Substitutions in a nanobody against a DUF2470 domain-containing protein

The target, a DUF2470 domain-containing protein from a Gammaproteobacteria bacterium: MKKLSEDDKDGIIEHMNSDHPDAVLLYLRHYAKLPLSESGVIVDVEENEIKVKATIRNKNSGELKNAMVVIPLIRRVETIKEAEHVMVEMFLAAKKALEV

The starting nanobody, numbered sequentially like the target: EVQLVESGGGLVQAGGSLGLSCSASGLISSSSVGGWYRQAPGKQREFVARIVLGDITRYADTVKGRFTISRDNAKNTVYLQMNSLKPEDTAVYYCSSVQPGSEQYWGQGTLVTVSS

In silico complex, binder last:
Amino acid sequence: MKKLSEDDKDGIIEHMNSDHPDAVLLYLRHYAKLPLSESGVIVDVEENEIKVKATIRNKNSGELKNAMVVIPLIRRVETIKEAEHVMVEMFLAAKKALEV
Amino acid sequence: EVQLVESGGGLVQAGGSLGLSCSASGLISSSSVGGWYRQAPGKQREFVARIVLGDITRYADTVKGRFTISRDNAKNTVYLQMNSLKPEDTAVYYCSSVQPGSEQYWGQGTLVTVSS
Repeated sequence: MKKLSEDDKDGIIEHMNSDHPDAVLLYLRHYAKLPLSESGVIVDVEENEIKVKATIRNKNSGELKNAMVVIPLIRRVETIKEAEHVMVEMFLAAKKALEV
Repeated sequence: EVQLVESGGGLVQAGGSLGLSCSASGLISSSSVGGWYRQAPGKQREFVARIVLGDITRYADTVKGRFTISRDNAKNTVYLQMNSLKPEDTAVYYCSSVQPGSEQYWGQGTLVTVSS
């Protein structure tokens, strides 16, 4: 059974954090239900989930805090190509849901 | 092109500590993913640790609490501090770097031997 190698995960992480920080933010706001998220950095990618260090504004104090957030993928991914497709699909769905 | 060179390997007794360094010949982007991998004789290369944007770290379960990855971007160097070493940690340790454009680079490896 094919799985993401750790090398593949390193590449996905670099690409998403460097080129798509906007998508990471929308994953936090939509899938993790954290509308006060200000930014996020992907720190791990697994076949069924990503782990994100989120910077979130505290609702009561207004101060920023960091939290480790797990975001389930909508489908299992076993290759870089599958991961890209799923992450684009999740981005577009989150964008549609939040733009209203 | 970036060339990576590991150093700091050697022979250490179980329970001991050892620090590895990985120096790069060129500039390393702050958004790069730095990593350490290891390969024991007759086994597949395995993930040890990664350090990502913002110096956030992840570790293999087998090394959590014993190993620490860090980096000094001014020196283009990634480090691996290994504490509480076990004979099972014996391997050739490789550093890696994924630069923008998803270009991945590997060092030549440094041997760590942990004797009982």

All structures here were computed, and every verdict on binding came from a prediction about the interface, not from a measurement.

Round 1 made the substitution G101T in CDR3. By the model, the variant was much less likely to bind than the starting design, which served as the reference, the best design so far. Gly101 had only grazed the target's Glu14, and with threonine the nanobody could not be placed reliably. So faint a contact does not explain the loss, though the loop may have needed glycine's backbone freedom.

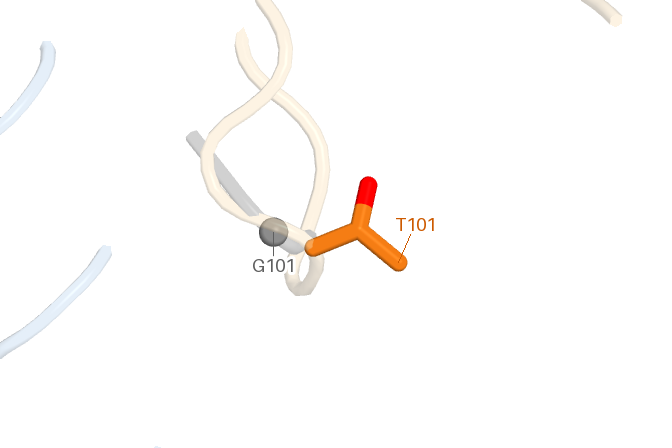
G101T, with no target residue close enough to draw; close-ups show the old side chain in gray, the new one in orange and target residues in blue. Dashes in these pictures mark polar contacts in a single prediction; the text counts only contacts that most of the models share.

Round 2 combined S31L and S32R in CDR1 with Q99N and S102W in CDR3, and predicted binding became far less likely. All the original residues had lain at the fringe of the target's Glu14, with Ser31 also near its Ser18, and Ser102 near its Gly11 and His15. No dependable complex emerged. Larger side chains may have crowded this helix, but no single substitution could be blamed.

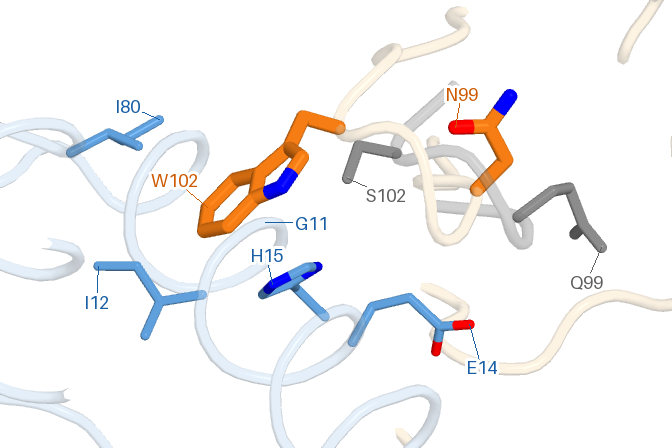
S102W and Q99N with target residues Gly11, Glu14 and His15.

In round 3, R50I, V98R and S102H together made the nanobody much less likely to bind, by the model. Arg50 in CDR2 had formed salt bridges with the target's Glu6, Asp10 and Asp44 and rested against its Ile13, while Val98 in CDR3 had lain against its Asp10 and Glu14. The variant's position was uncertain. Isoleucine cannot pair with acidic groups, which made losing Arg50 a plausible cause, although it was not tested alone.

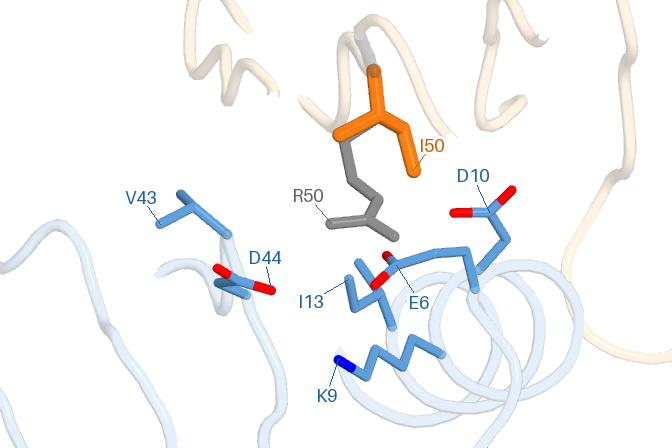
R50I, overlaid on the earlier design's pose, with target residues Glu6, Asp10, Ile13 and Asp44.

Round 4 tried S32D, and the model rated binding far less likely. Ser32 had made only glancing contact with the target's Glu14, yet the variant had no reliable placement. A negative charge beside that glutamate may have been repelled, suggesting that a charged side chain suited this spot poorly.

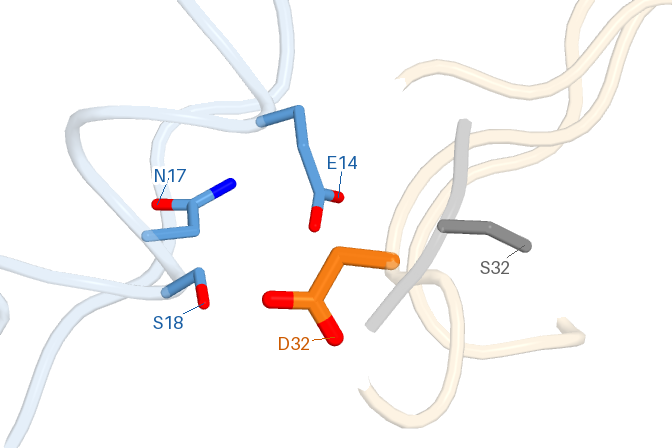
S32D with target residues Glu14, Asn17 and Ser18.

Round 5 brought S31N and V33I in CDR1, with V52S and L53K in CDR2. The modelled likelihood of binding fell sharply. Val33 had nestled against the target's Asp10, Ile13 and Glu14, Val52 against its Ile13, and Leu53 against its Asn17. The model could not settle on a complex. Reshaping or removing these nonpolar contacts may have been costly, but their effects could not be separated.

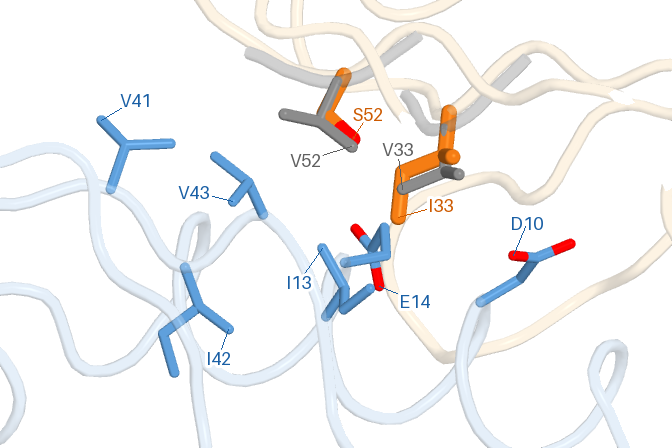
V33I and V52S, overlaid on the earlier design's pose, with target residues Asp10, Ile13, Glu14 and Val43.

Round 6 tested V52N alone, giving a design much less likely to bind, by the model. The contact between Val52 and the target's Ile13 gave way to an uncertain arrangement. Asparagine is close to valine in size but needs hydrogen-bond partners, so this site probably called for a hydrophobic side chain.

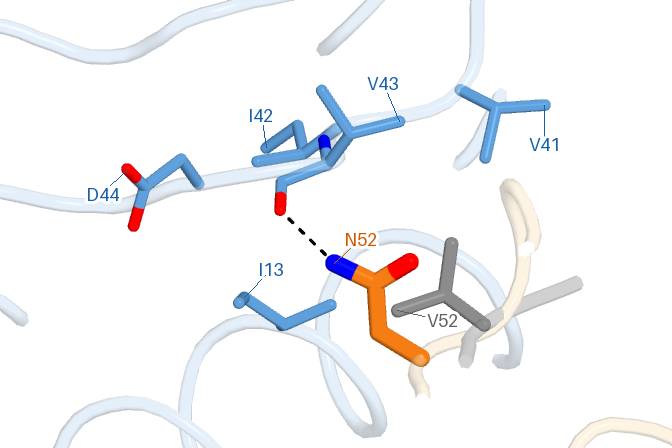
V52N with target residues Ile13, Val41 and Val43.

With V33N and S96A in round 7, binding was again predicted to be far less likely, and no trustworthy complex formed. Ser96 in CDR3 had only skimmed the target's Asp10, whereas Val33 had sat against the helix around its Ile13. That made the polar replacement of Val33 the likelier culprit, without proving it.

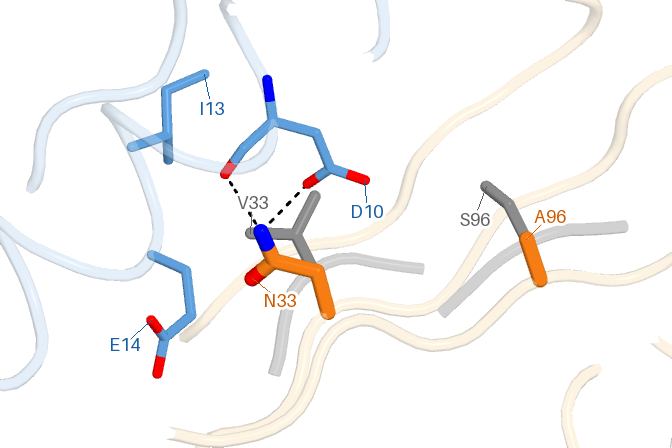
V33N and S96A with target residues Asp10, Ile13 and Glu14.

Round 8 introduced V33G, L53I and P100G. The model judged this variant much less likely to bind and could not position it with confidence. Glycine removed the side chain through which Val33 had met the target's helix, possibly leaving a gap. Leu53 had touched the target's Asn17 and Pro100 in CDR3 had grazed its Glu14, but their replacements could not be judged separately.

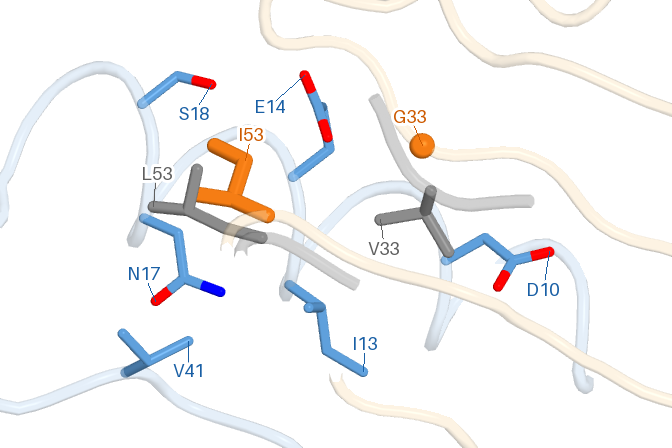
V33G and L53I with target residues Asp10, Ile13, Glu14 and Asn17.

Round 9 made S102D, which was less likely to bind, by the model. Ser102 had lightly brushed the target's Gly11, Glu14 and His15, and the aspartate variant had no dependable placement. Repulsion from Glu14 was a reasonable explanation. The starting design was still the reference.

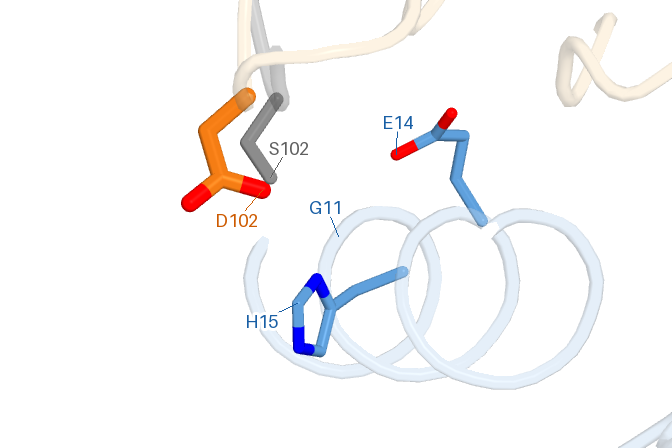
S102D with target residues Gly11, Glu14 and His15.

In round 10, Q104K in CDR3 made the nanobody more likely to bind, by the model. Gln104 had scarcely reached the target's Asp7 and Asp10, whereas lysine formed salt bridges with both. The binder's Arg50 also gained a hydrogen bond to the backbone of the target's Glu6. A long, positive side chain appeared to complement this acidic stretch of helix, and the variant became the reference.

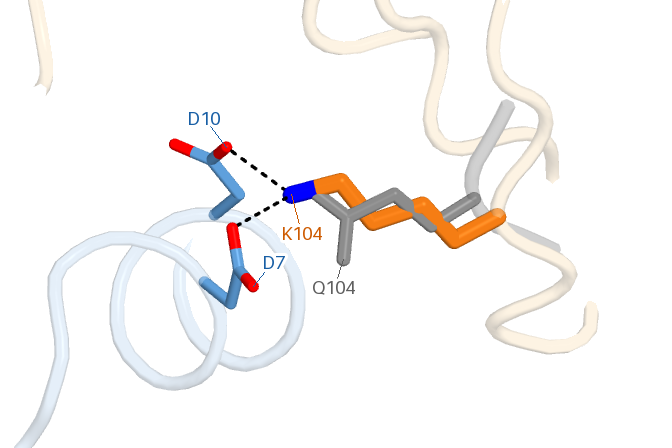
Q104K with target residues Asp7 and Asp10.

Round 11 paired S31G with L53I, and the predicted chance of binding dropped. In the reference, Ser31 hydrogen-bonded to the target's Ser18, but glycine only grazed that residue. Ile53 kept the contact Leu53 now made with the target's Val41 and added its Asn17, while Arg50 lost its bond to the Glu6 backbone. The lost hydrogen bonds may have outweighed the extra packing.

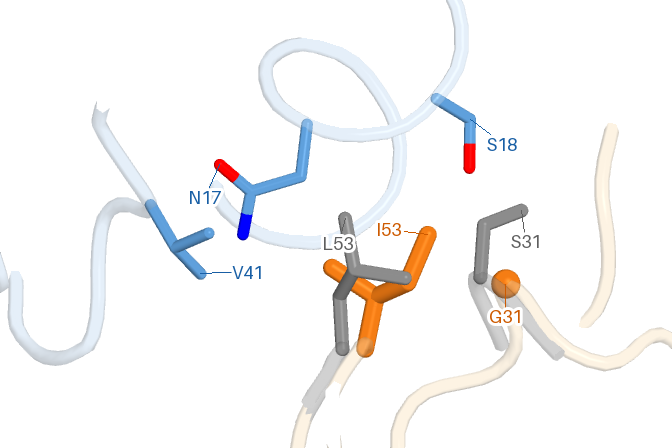
L53I and S31G with target residues Asn17, Ser18 and Val41.

Round 12 tried S31A and K104T. By the model, binding was far less likely, and the nanobody's placement became unreliable. Alanine lacked the hydroxyl Ser31 had offered the target's Ser18, and threonine lacked the charge that had paired Lys104 with its Asp7 and Asp10. Losing that charge fitted the lesson of round 10, though either substitution could have contributed.

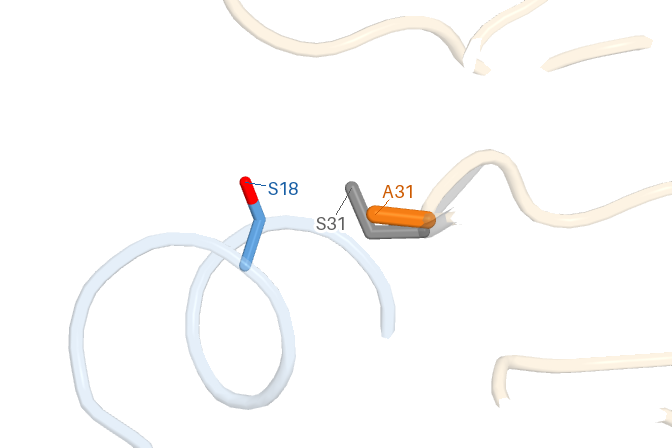
S31A with target residue Ser18.

Round 13 combined R58K in CDR2 with P100G, yielding a design the model found more likely to bind. Lys58 kept Arg58's salt bridge to the target's Asp44 and added one to its Glu46, despite approaching the like-charged Lys9. Where Pro100 had merely brushed the target, the backbone of Gly100 hydrogen-bonded to its Glu14, as did the backbone of Ser102. Proline has no backbone NH and restricts a loop, so glycine may have let CDR3 settle against the helix. The substitutions shared the credit, and both entered the reference.

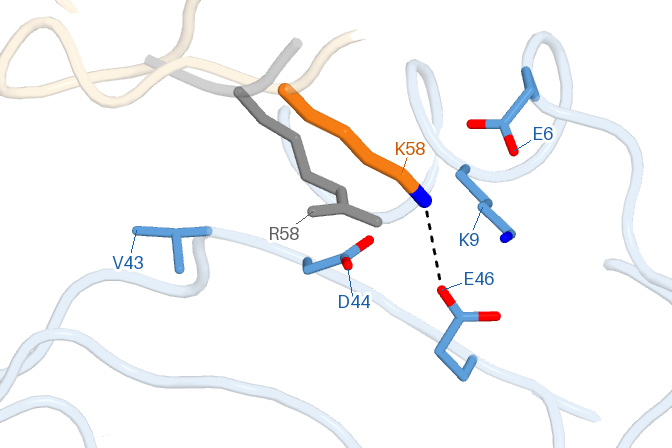
R58K with target residues Lys9, Asp44 and Glu46.

In round 14 came L53F and I56L in CDR2, plus G101Q. The variant was less likely to bind, by the model. Phe53 met the target's Val41 as leucine had, Leu56 kept Ile56's contacts with the target's Val43 and Lys53 while adding Val41, and Gln101 stayed at the edge of its Glu14. These contacts did not account for the decline, though Gly101 had again been replaced.

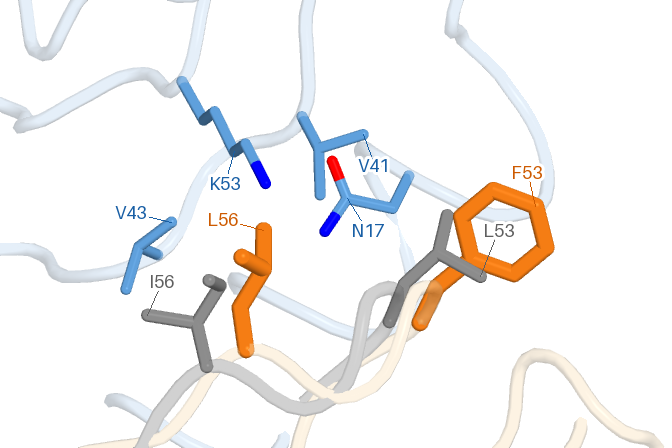
I56L and L53F with target residues Val41, Val43 and Lys53.

Round 15 made L53T, G54F and K104R, and binding was predicted to be more likely. Thr53 preserved the contact with the target's Val41. Gly54 in CDR2 had made no lasting contact, but phenylalanine lay against the target's Val41 and Lys53, a strand surface whose nonpolar carbons could suit a ring. Arg104 retained lysine's salt bridges to the target's Asp7 and Asp10, and added packing against Asp10 and a hydrogen bond to the Asp7 backbone. Either site could have driven the gain, and the whole set passed into the reference.

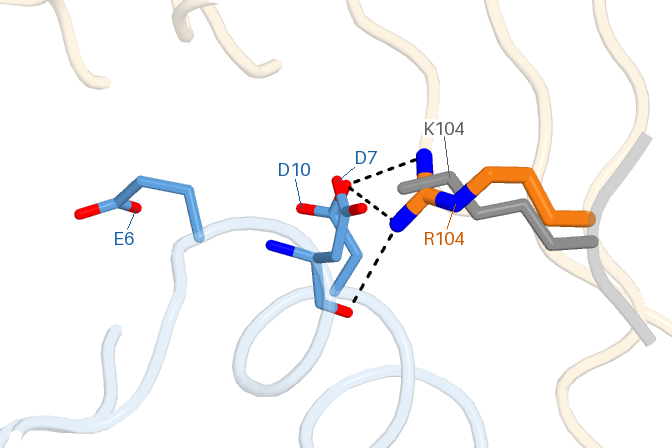
K104R with target residues Glu6, Asp7 and Asp10.

Round 16 introduced S31R, R50V, F54I and G100S. The model found binding much less likely and produced no reliable complex. Valine could not supply Arg50's salt bridges to the target's Glu6 and Asp10. The other substitutions altered residues that had touched its Ser18, Val41, Lys53 and Glu14, so the loss of arginine was again a suspect but not an isolated cause.

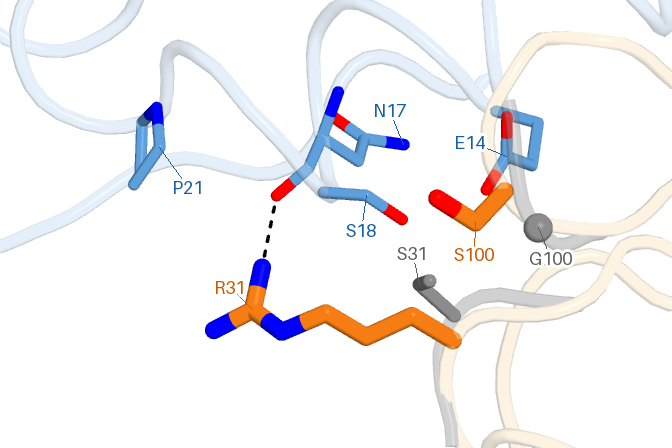
S31R and G100S with target residues Glu14, Asn17 and Ser18.

Round 17 tested V52I, which left the nanobody about as likely to bind, by the model. Val52 had by then come to rest on the target's Val43. Isoleucine touched both Val43 and Ile13, but the binder's Phe54 lost contact with the target's Lys53. Alongside round 6, this suggested that hydrophobic character mattered more here than exact size. The reference kept valine.

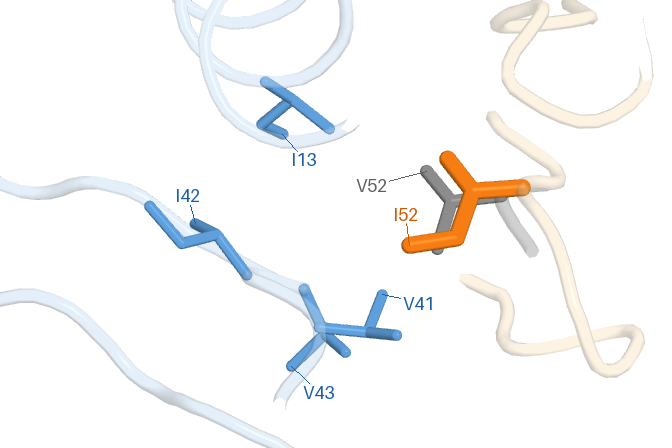
V52I with target residues Ile13, Val41 and Val43.

Round 18 combined S31F, S32A and G34M in CDR1 with T53I, and the result was more likely to bind, by the model. Ser31 had touched the target's Ser18, and phenylalanine extended that contact to its Asn17. Ala32 just reached the target's Glu14, Met34 made no consistent contact, like the glycine before it, and Ile53 stayed on the target's Val41. Broader packing by Phe31 may have helped, but no variant isolated it. All four substitutions were kept.

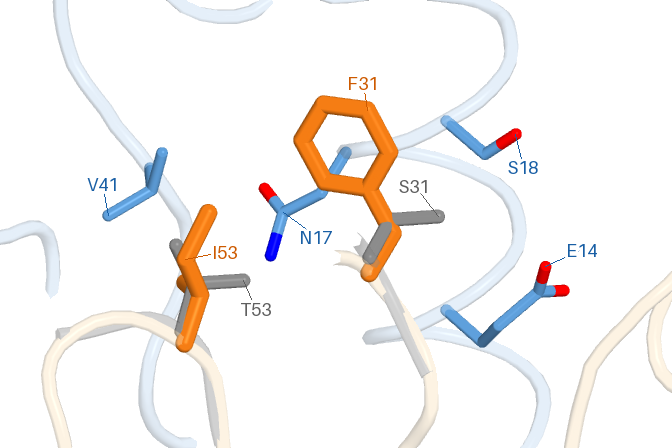
S31F and T53I with target residues Asn17, Ser18 and Val41.

That design was the best overall, with a confidently modelled interface, and was predicted to be far more likely to bind than the start. It carried S31F, S32A, G34M, L53I, G54F, R58K, P100G and Q104R.

The final sequence: EVQLVESGGGLVQAGGSLGLSCSASGLISSFAVMGWYRQAPGKQREFVARIVIFDITKYADTVKGRFTISRDNAKNTVYLQMNSLKPEDTAVYYCSSVQGGSERYWGQGTLVTVSS

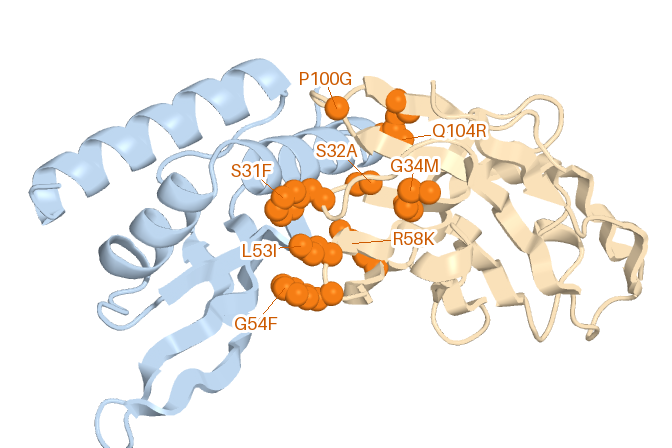
The final complex, with the target in pale blue, the binder in pale orange and side chains that differ from the start as orange spheres.

Against this target, the predictions favored long, positive side chains facing its acidic residues. The binder's Arg50 paired with the target's Glu6, Asp10 and Asp44, and Lys58 with its Asp44 and Glu46. Lysine or arginine at binder position 104 engaged Asp7 and Asp10, the clearest gain from a single substitution. The framework supported this, with Tyr37 hydrogen-bonding to those aspartates and Phe47 lying against the target's Glu6.

The predictions also favored nonpolar packing: binder Val33 against the helix around the target's Ile13, valine or isoleucine at binder position 52, and Ile53, Phe54 and Ile56 over its Val41 and Val43. Phe31 covered the target's Asn17 and Ser18. In CDR3, Val98 lay against the helix, while Gly100 and Ser102 hydrogen-bonded to the target's Glu14.

The model disfavored aspartate at binder positions 32 and 102, near the target's Glu14, as well as asparagine at 52 and threonine at 101. Every variant that replaced Val33 or Arg50 also fared much worse, always with other substitutions present, so the predictions favored leaving both in place.